# Side-chain swaps in a nanobody directed at an Acinetobacter META domain-containing protein

Target, a META domain-containing protein from Acinetobacter: MKIKIIILALLCTACHEKLLSVEETQKLLSQYIWSYTPPNNDIPIELTFKDNQLGAYVSCNYMGGTYKVIEQKIMIPIFFGDAQACAPHIMRQEHFIKMFFLQPIPFKITSRSSNNPKLIFQKEKQEYIFVGTKLSHKNKS

Starting binder, a nanobody (VHH) of 115 residues: QLQLVESGGGLVQAGGSMRLSCAASRNFPIFVMGWHRQAPGKQRELVAKILLDFEKYADSVKGRFTISRDNTKNTVYLQMNSLKVEDTAVYYCAAQSADDGEYYWGQGTQVTVSS

Predicted complex (target, then binder):
């Protein structure tokens, strides 16, 4: 009995998070608000995905556009946003996220079965970890 | 070309309710949709806007107005409750194209709140 349990557990440890299809990736992305707070800032960068659109928000302007998932990269052909004047530190974060999506960016999604999965981007030899919070209703800002 | 058609305006007594609708061209990809208003002699101001799962409201309407969106119909709604005389204005639908980021405006609908 213990040997069979151990064997079954070993078989389950070979169950790695496999590569998702484009459709599966988009569905998973759409279920969460993804937040990353840069080390020197208290205001998170929030991402949301729906109907082939990415939205980005740093408490001031709405930014984003149509996105595509191609070869484990997120691509946003035209990233646009409102131009409302904001506090300088917010505007720097808005500029950061615009430059972040300037090129197709490699990503992975880990901890998919947890309440807070992680959307991890690789940019310029650094990882940027956005933590997912489950959507239950429309967000109000 | 994106076209916006507002409906639902009119006359209402203070304390009443009204719902505005704005339909955008079918199959046109829309990023942001929202409502602005312009009272006589005043500048046009944001009332509410919606981006995907994010909603934003002007302080003067929080708790009284609710924006919602039906993406299958490319339509945005503004539910206005507890209306005040100060809410009297022309209400304009606005939409930002997901293709190029350009803003488009409806022709406006009059909302008049009488005491």
């Amino acid at each position: 009995m213990k040997i069979k349990i151990i064997i079954l557990a070993l078989l389950c440890t070979a169950c790695h998070e496999k590569l998702l299809s484009v459709e599966e990736t988009q569905k998973l992305l759409s279920q969460y608000i993804w937040s990353y707070t840069p080390p020197n800032n208290d205001i998170p960068i929030e991402l949301t995905f729906k109907d082939n659109q990415l939205g980005a928000y740093v408490s001031c302007n709405y930014m984003g556009g149509t996105y595509k998932v191609i070869e484990q990269k997120i691509m946003i052909p035209i990233f646009f946003g409102d131009a409302q004047a904001c506090a300088p530190h917010i505007m720097r974060q808005e500029h950061f996220i615009k430059m972040f999506f300037l090129q197709p960016i490699p990503f992975k999604i880990t901890s998919r079965s947890s309440n807070n999965p992680k959307l991890i981007f690789q940019k310029e030899k650094q990882e940027y970890i956005f933590v997912g919070t489950k959507l239950s209703h429309k967000n109000k800002s | 070309q994106l076209q916006l058609v507002e409906s639902g305006g009119g006359l209402v007594q203070a304390g009443g309710s009204m719902r505005l609708s704005c339909a955008a061209s079918r199959n046109f990809p829309i990023f942001v949709m929202g409502w602005h208003r312009q009272a006589p002699g005043k500048q046009r101001e944001l009332v509410a806007k919606i981006l995907l799962d994010f909603e934003k409201y002007a302080d003067s309407v929080k708790g009284r107005f609710t924006i919602s969106r039906d993406n299958t119909k490319n339509t945005v709604y503004l539910q206005m409750n507890s209306l005040k005389v100060e809410d009297t204005a022309v209400y304009y639908c606005a939409a930002q194209s997901a293709d190029d980021g350009e803003y488009y405006w409806g022709q406006g609908t009059q909302v008049t709140v009488s005491s």

The site comprises target strand residues between E46 and Y57 and neighbouring loops, chiefly C60 to T66 and I78 to Q84. The binder's CDR1 lies over a patch formed by target G55, M63, G64, G65 and F80. CDR2 reaches the strands and target Y62, while CDR3 runs past target T66, F80 and D82. Numbering is sequential along each chain and follows no antibody scheme.

All structures and effects on binding described here are computed predictions, not laboratory measurements. Each step makes one swap in the best design so far and is judged against that design.

## The glycine-rich patch and the CDR3 loop

Step 1 makes the swap F31L in CDR1, where the phenylalanine rests against target G55, M63, G64, G65 and F80. In essence, F31L moves predicted binding neither up nor down, and the starting design is retained. The leucine meets only target Q53 and G64, and binder Q96 leaves target F80. Binder L51 now reaches target G55, which may offset the lost coverage.

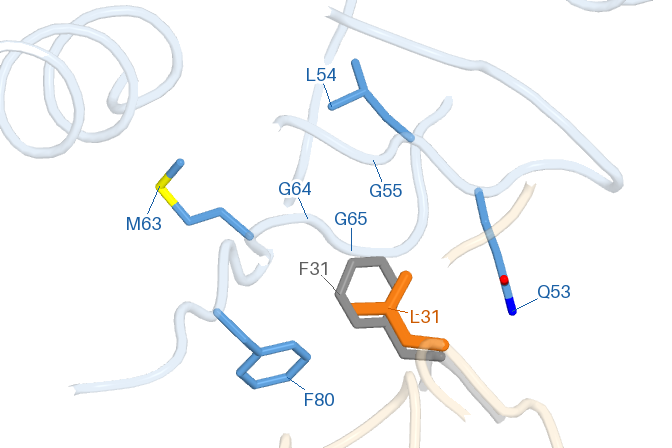
F31L near target Q53, G55, M63, G64, G65 and F80, with the old side chain gray, the new one orange and target residues blue. Throughout, dashed lines are the polar contacts of just the one model drawn; the discussion ignores those that don't recur across predictions.

Step 2 introduces G101E in CDR3, at a glycine that only grazes target F80. Against the target, the G101E form is predicted to perform worse than the best design so far. The variant cannot be placed with confidence, so no contacts are available to explain the result.

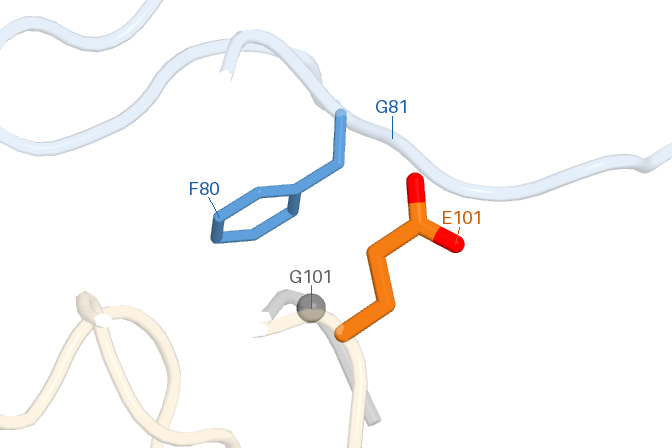
G101E with target F80 and G81.

Step 3 tests D100T at the adjacent aspartate, which also just brushes target F80. Swapped into the best design so far, D100T boosts modelled binding, and it is carried forward. The threonine lightly touches target I78 and F80, while binder L52 loses target L54 and binder F54 loses target Y57. These contacts hardly account for the gain, although a neutral, branched side chain may suit the two hydrophobic neighbours.

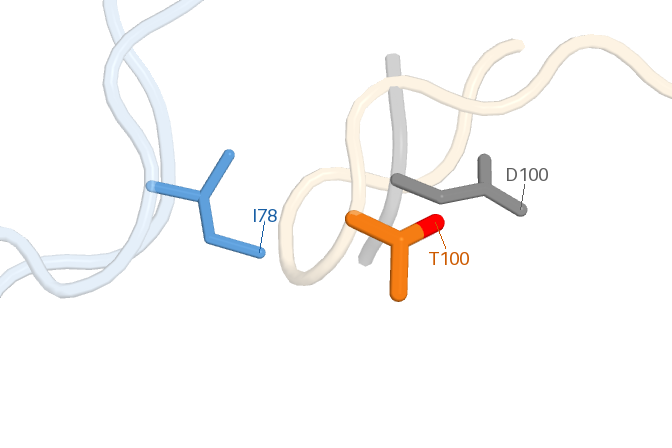
D100T beside target I78.

Step 4 makes A98L, at an alanine that lies against target Q53 and whose backbone forms hydrogen bonds with target T66. The binder with A98L is predicted to underperform the best design so far. The pose shifts, placing the leucine against target Y62 and M63. Binder I30 and V32 gain packing, but I30 loses its backbone hydrogen bond to target Q53, and binder F31 leaves target M63 and G64. Leucine is probably too large for the space that alanine occupies.

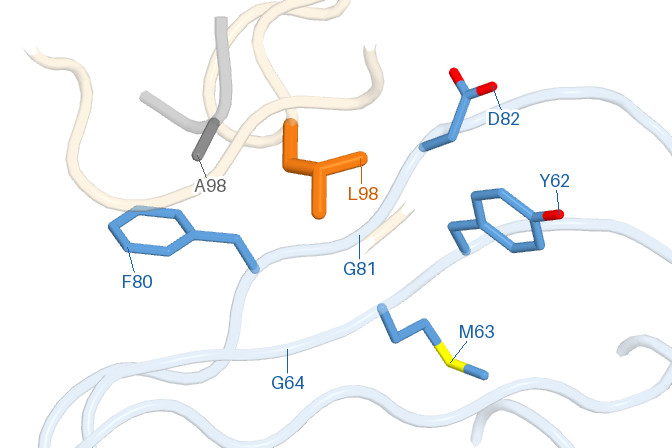
A98L with target Y62, M63, G64, F80, G81 and D82, the old binder laid onto the new pose.

Step 5 applies F31E to the ring that spans target G55, M63, G64, G65 and F80. The expectation is that F31E greatly weakens binding. No reliable pose emerges. A plausible cause is the cost of burying a carboxylate on a patch with no positive charge to balance it.

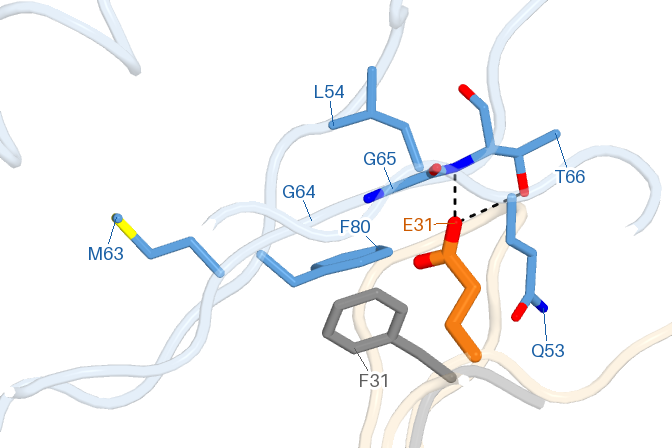
F31E with target Q53, L54, M63, G64, G65, T66 and F80.

Step 6 introduces S97P, at a serine in marginal contact with target F80. Overall, S97P pushes predicted binding sharply downward. The proline keeps that marginal contact, and binder F54 and E55 gain packing on target Y57 and N139, respectively. However, binder A98 and D99 each lose a hydrogen bond to target T66, as does binder I30 to target Q53. Proline restricts the backbone and probably distorts the stretch of CDR3 that pairs with the target.

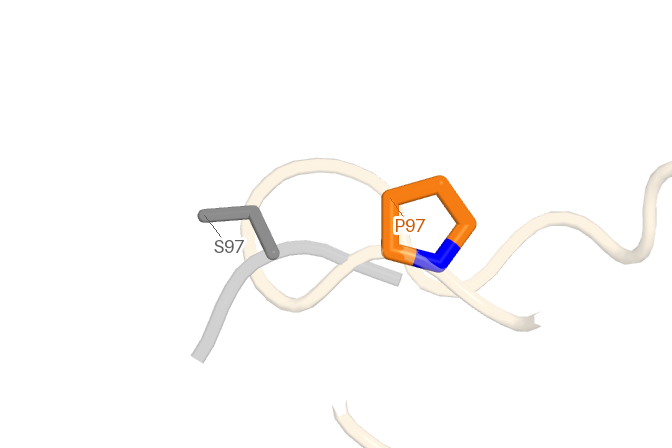
S97P, with no target residue close enough to be drawn.

Step 7 repeats F31L, now alongside T100, with the phenylalanine still on target G55, M63, G64, G65 and F80. In the prediction, this F31L form performs worse against the target than the best design so far. The leucine touches target Q53, G64 and F80, and binder L52, D53 and F54 gain contacts with the strands. Those gains apparently fail to make up for the smaller footprint, so a swap tolerated in one background can be costly in another.

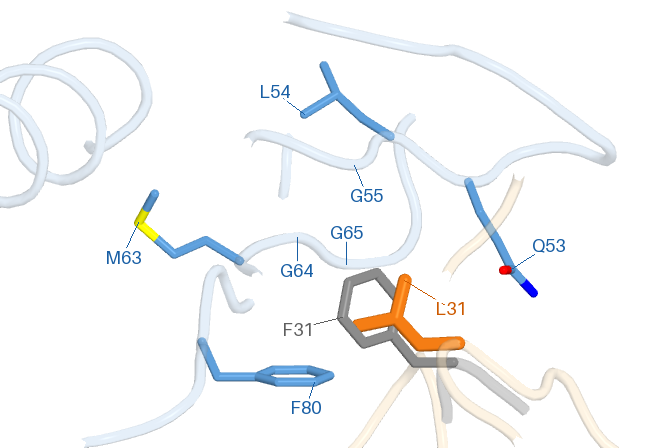
F31L with target Q53, L54, G55, M63, G64, G65 and F80.

## CDR2 and the target strands

Step 8 makes F54M, at a phenylalanine whose only packing partner is now target Y62. Introduced into the best design so far, F54M impairs computed binding. The methionine lies on target T48 and Y57 instead, and binder L52 reaches target F49. The flexible side chain seems to give up aromatic packing without gaining a strong interaction in return.

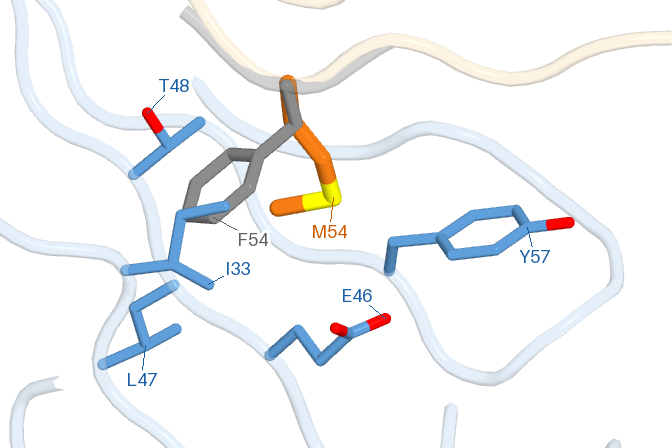
F54M with target I33, E46, L47, T48 and Y57, the old binder laid onto the new pose.

Step 9 tests F54N, replacing the same ring on target Y62. The binder with F54N falls short of the best design so far in predicted binding. The asparagine contacts target I33 and T48 and forms a hydrogen bond with target E46. Some packing is gained elsewhere, but backbone hydrogen bonds from binder I30 to target Q53 and from binder A98 to target T66 disappear. The short, neutral side chain may reach its partner only at the expense of the other loops.

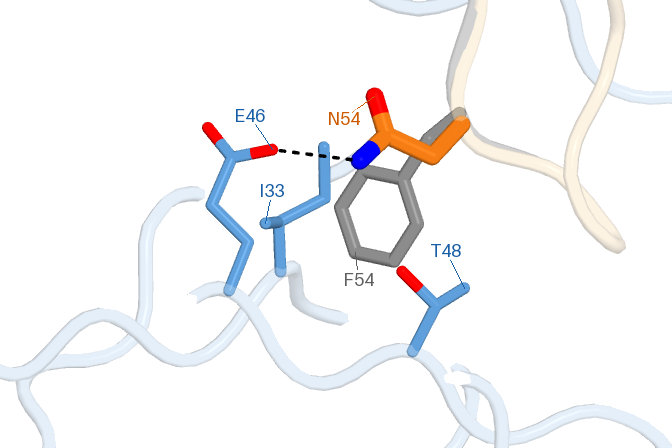
F54N with target I33, E46 and T48, the old binder laid onto the new pose.

Step 10 tests F54R, again at the phenylalanine resting on target Y62. The prediction is that F54R strengthens binding, and the swap is kept along with D100T. The arginine forms a salt bridge with target E46 and lies against target Y57, with no contact lost elsewhere. Methionine reaches the same tyrosine and asparagine the same glutamate, so the likely advantage is length combined with positive charge.

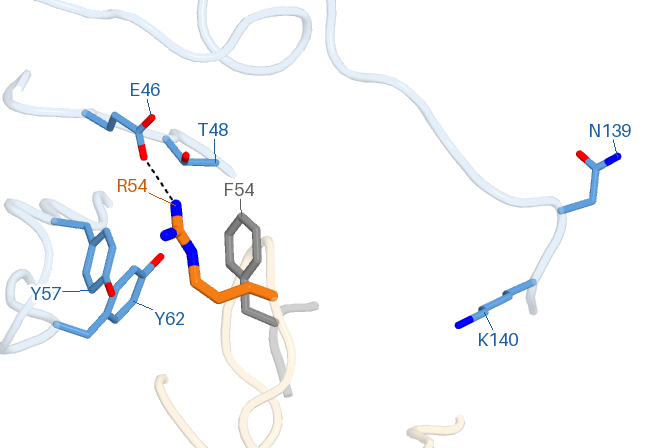
F54R with target E46, T48, Y57, Y62, N139 and K140.

## CDR1 and CDR3 around target F80 and T66

Step 11 makes F31L in the R54 background, where the ring touches target Y62 as well as G55, M63, G64, G65 and F80. In short, F31L pushes modelled binding downward. The leucine retains only target G64 and F80. Glycines leave the target backbone exposed, and a flat ring probably covers such a surface better than a branched chain does.

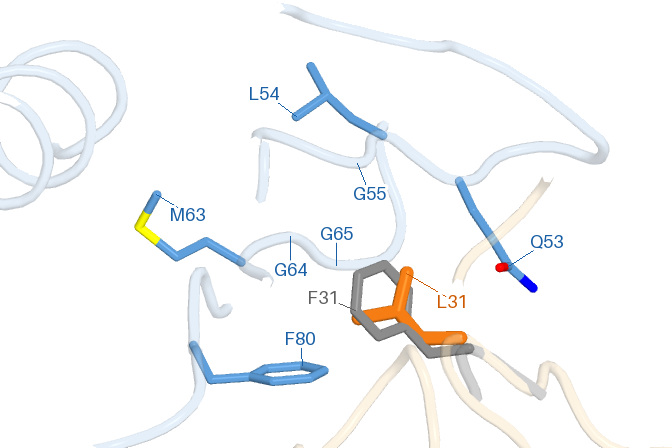
F31L among target Q53, L54, G55, M63, G64, G65 and F80.

Step 12 introduces G101Y at the glycine that skims target F80. Against the target, the G101Y form is predicted to perform far worse than the best design so far. Its pose is too uncertain to interpret. Since both an acidic and an aromatic replacement are disfavoured, the loop may need glycine's small size or backbone freedom.

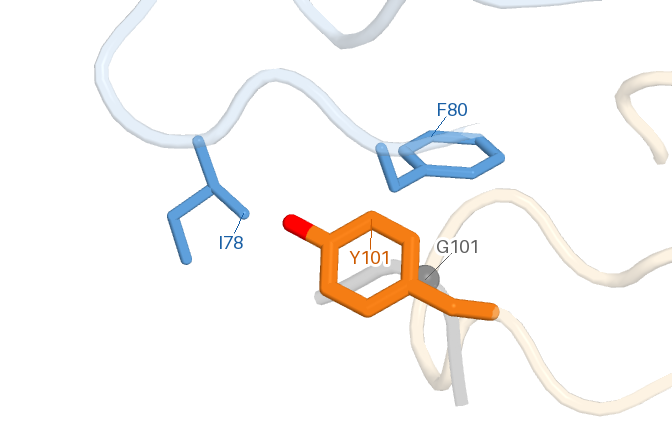
G101Y with target I78 and F80.

Step 13 applies F31H to the phenylalanine covering target G55, Y62, M63, G64, G65 and F80. Placed in the best design so far, F31H impairs predicted binding. The histidine forms a hydrogen bond with target Q53 but packs against only target G64 and F80. Binder V32 and R54 gain contacts with target Y62, and binder K56 with target C60. Even with these additions, a smaller, polar ring appears unable to replace broad nonpolar coverage.

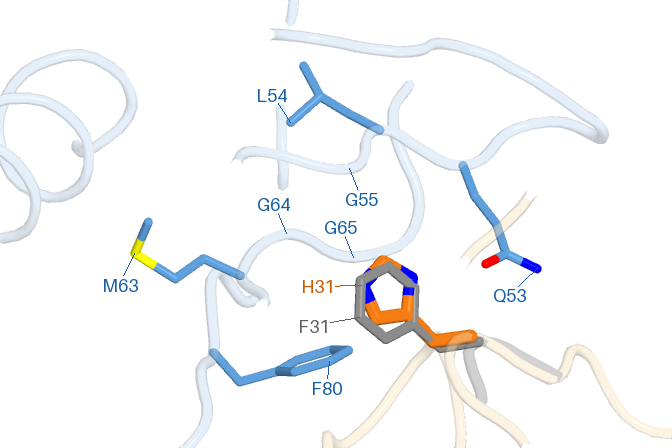
F31H with target Q53, L54, G55, M63, G64, G65 and F80.

Step 14 makes T100A, at the threonine in light contact with target I78 and F80. The binder with T100A is computed to underperform the best design so far by a wide margin. The alanine still grazes target F80, and losing a faint contact with target I78 does not explain so large an effect. Threonine's branched side chain may help to shape the loop.

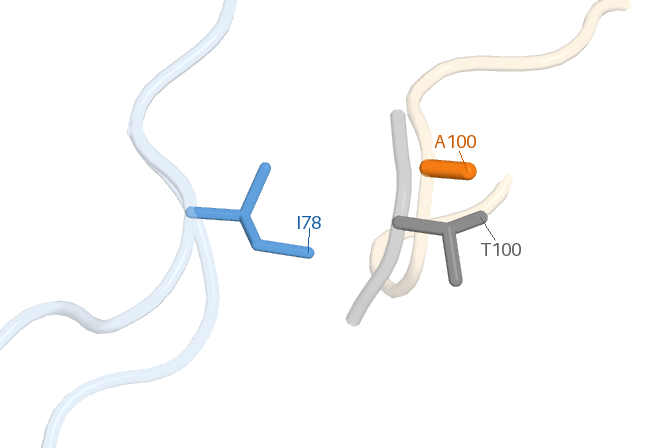
T100A beside target I78.

Step 15 tests F31V, at the ring lying across target G55, Y62, M63, G64, G65 and F80. F31V is expected to weaken binding severely. The valine reaches only target F80, although binder L51 picks up target G55. Valine is shorter than leucine or histidine and leaves more of the patch uncovered, which probably accounts for the larger loss.

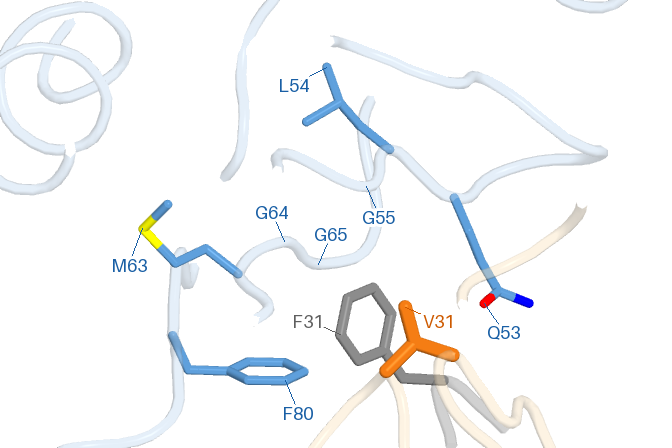
F31V with target Q53, L54, G55, M63, G64, G65 and F80.

Step 16 introduces D99G, at an aspartate hydrogen-bonded to target T66. In effect, D99G drives predicted binding steeply downward. The glycine merely brushes target T66 and I78, while binder K56 gains a hydrogen bond to the backbone of target C60. The swap removes a polar anchor and may also loosen CDR3.

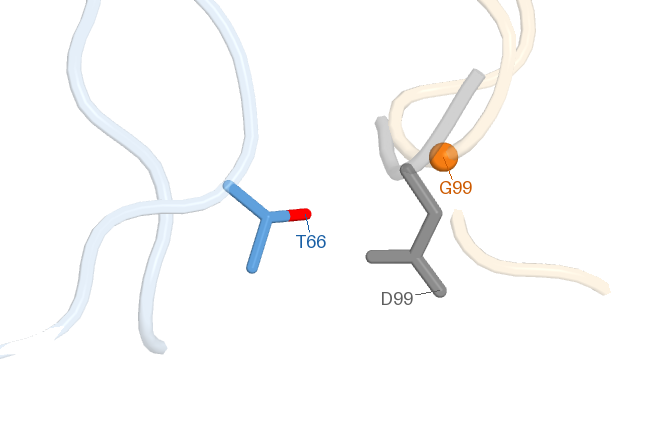
D99G beside target T66.

## CDR2 between target K50 and Y62

Step 17 makes L52F, at a leucine that sits against target Q53. Against the target, the L52F form is predicted to perform far better than the best design so far, and it is carried forward. The phenylalanine keeps target Q53 and extends over target T48 and K50. Binder V32 gains packing on target Y62, binder R54 a backbone hydrogen bond to that tyrosine, and binder K56 a hydrogen bond to the backbone of target C60. The larger ring probably covers the strand surface more fully and helps to seat CDR2.

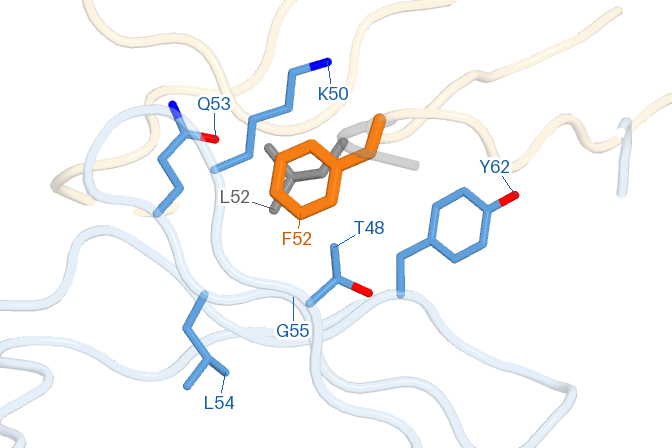
L52F with target T48, K50, Q53, L54, G55 and Y62.

Step 18 tests L51G at the preceding leucine, which leans on target Y62. Swapped into the best design so far, L51G impairs modelled binding. The glycine scarcely reaches the tyrosine, and binder K49 also loses its packing there. Binder K56 trades its hydrogen bond with target C60 for one with target Q84, and binder F52 gains target L54. The leucine probably supports the cluster of side chains around target Y62.

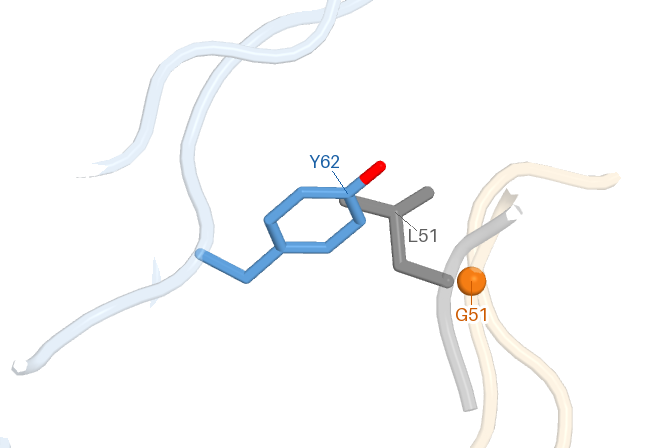
L51G beside target Y62.

## The interface as a whole

The best design overall is D100T/F54R/L52F. It is predicted to bind far better than the start, and its interface is modelled with confidence.

Final sequence: QLQLVESGGGLVQAGGSMRLSCAASRNFPIFVMGWHRQAPGKQRELVAKILFDREKYADSVKGRFTISRDNTKNTVYLQMNSLKVEDTAVYYCAAQSADTGEYYWGQGTQVTVSS

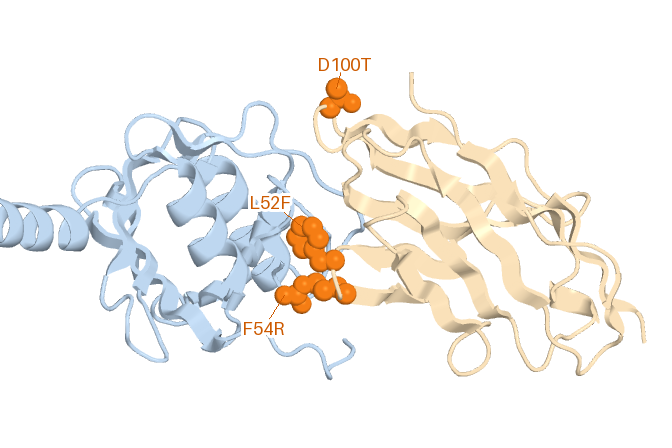
The whole final complex, with the target pale blue, the binder pale orange and the side chains of F52, R54 and T100 as orange spheres.

The predictions favour aromatic coverage of two target surfaces: binder F31 on the glycine-rich patch beside target F80, and binder F52 across target T48, K50 and Q53. At binder position 54 they favour a long, positive side chain that pairs with target E46, and at position 51 a hydrophobic one against target Y62. Binder K49 and Y103 engage target D82, although neither is varied here.

In CDR3, the predictions favour a loop that keeps its hydrogen bonds to target T66, with a small A98 and a hydrogen-bonding D99. Binder S97, T100 and G101 are also preferred over their tested alternatives, despite making little direct contact. The swaps to avoid are smaller, polar or charged residues at binder position 31, methionine or asparagine at 54, proline at 97, added bulk at 98 or 101, and truncation of the side chains at 51, 99 or 100.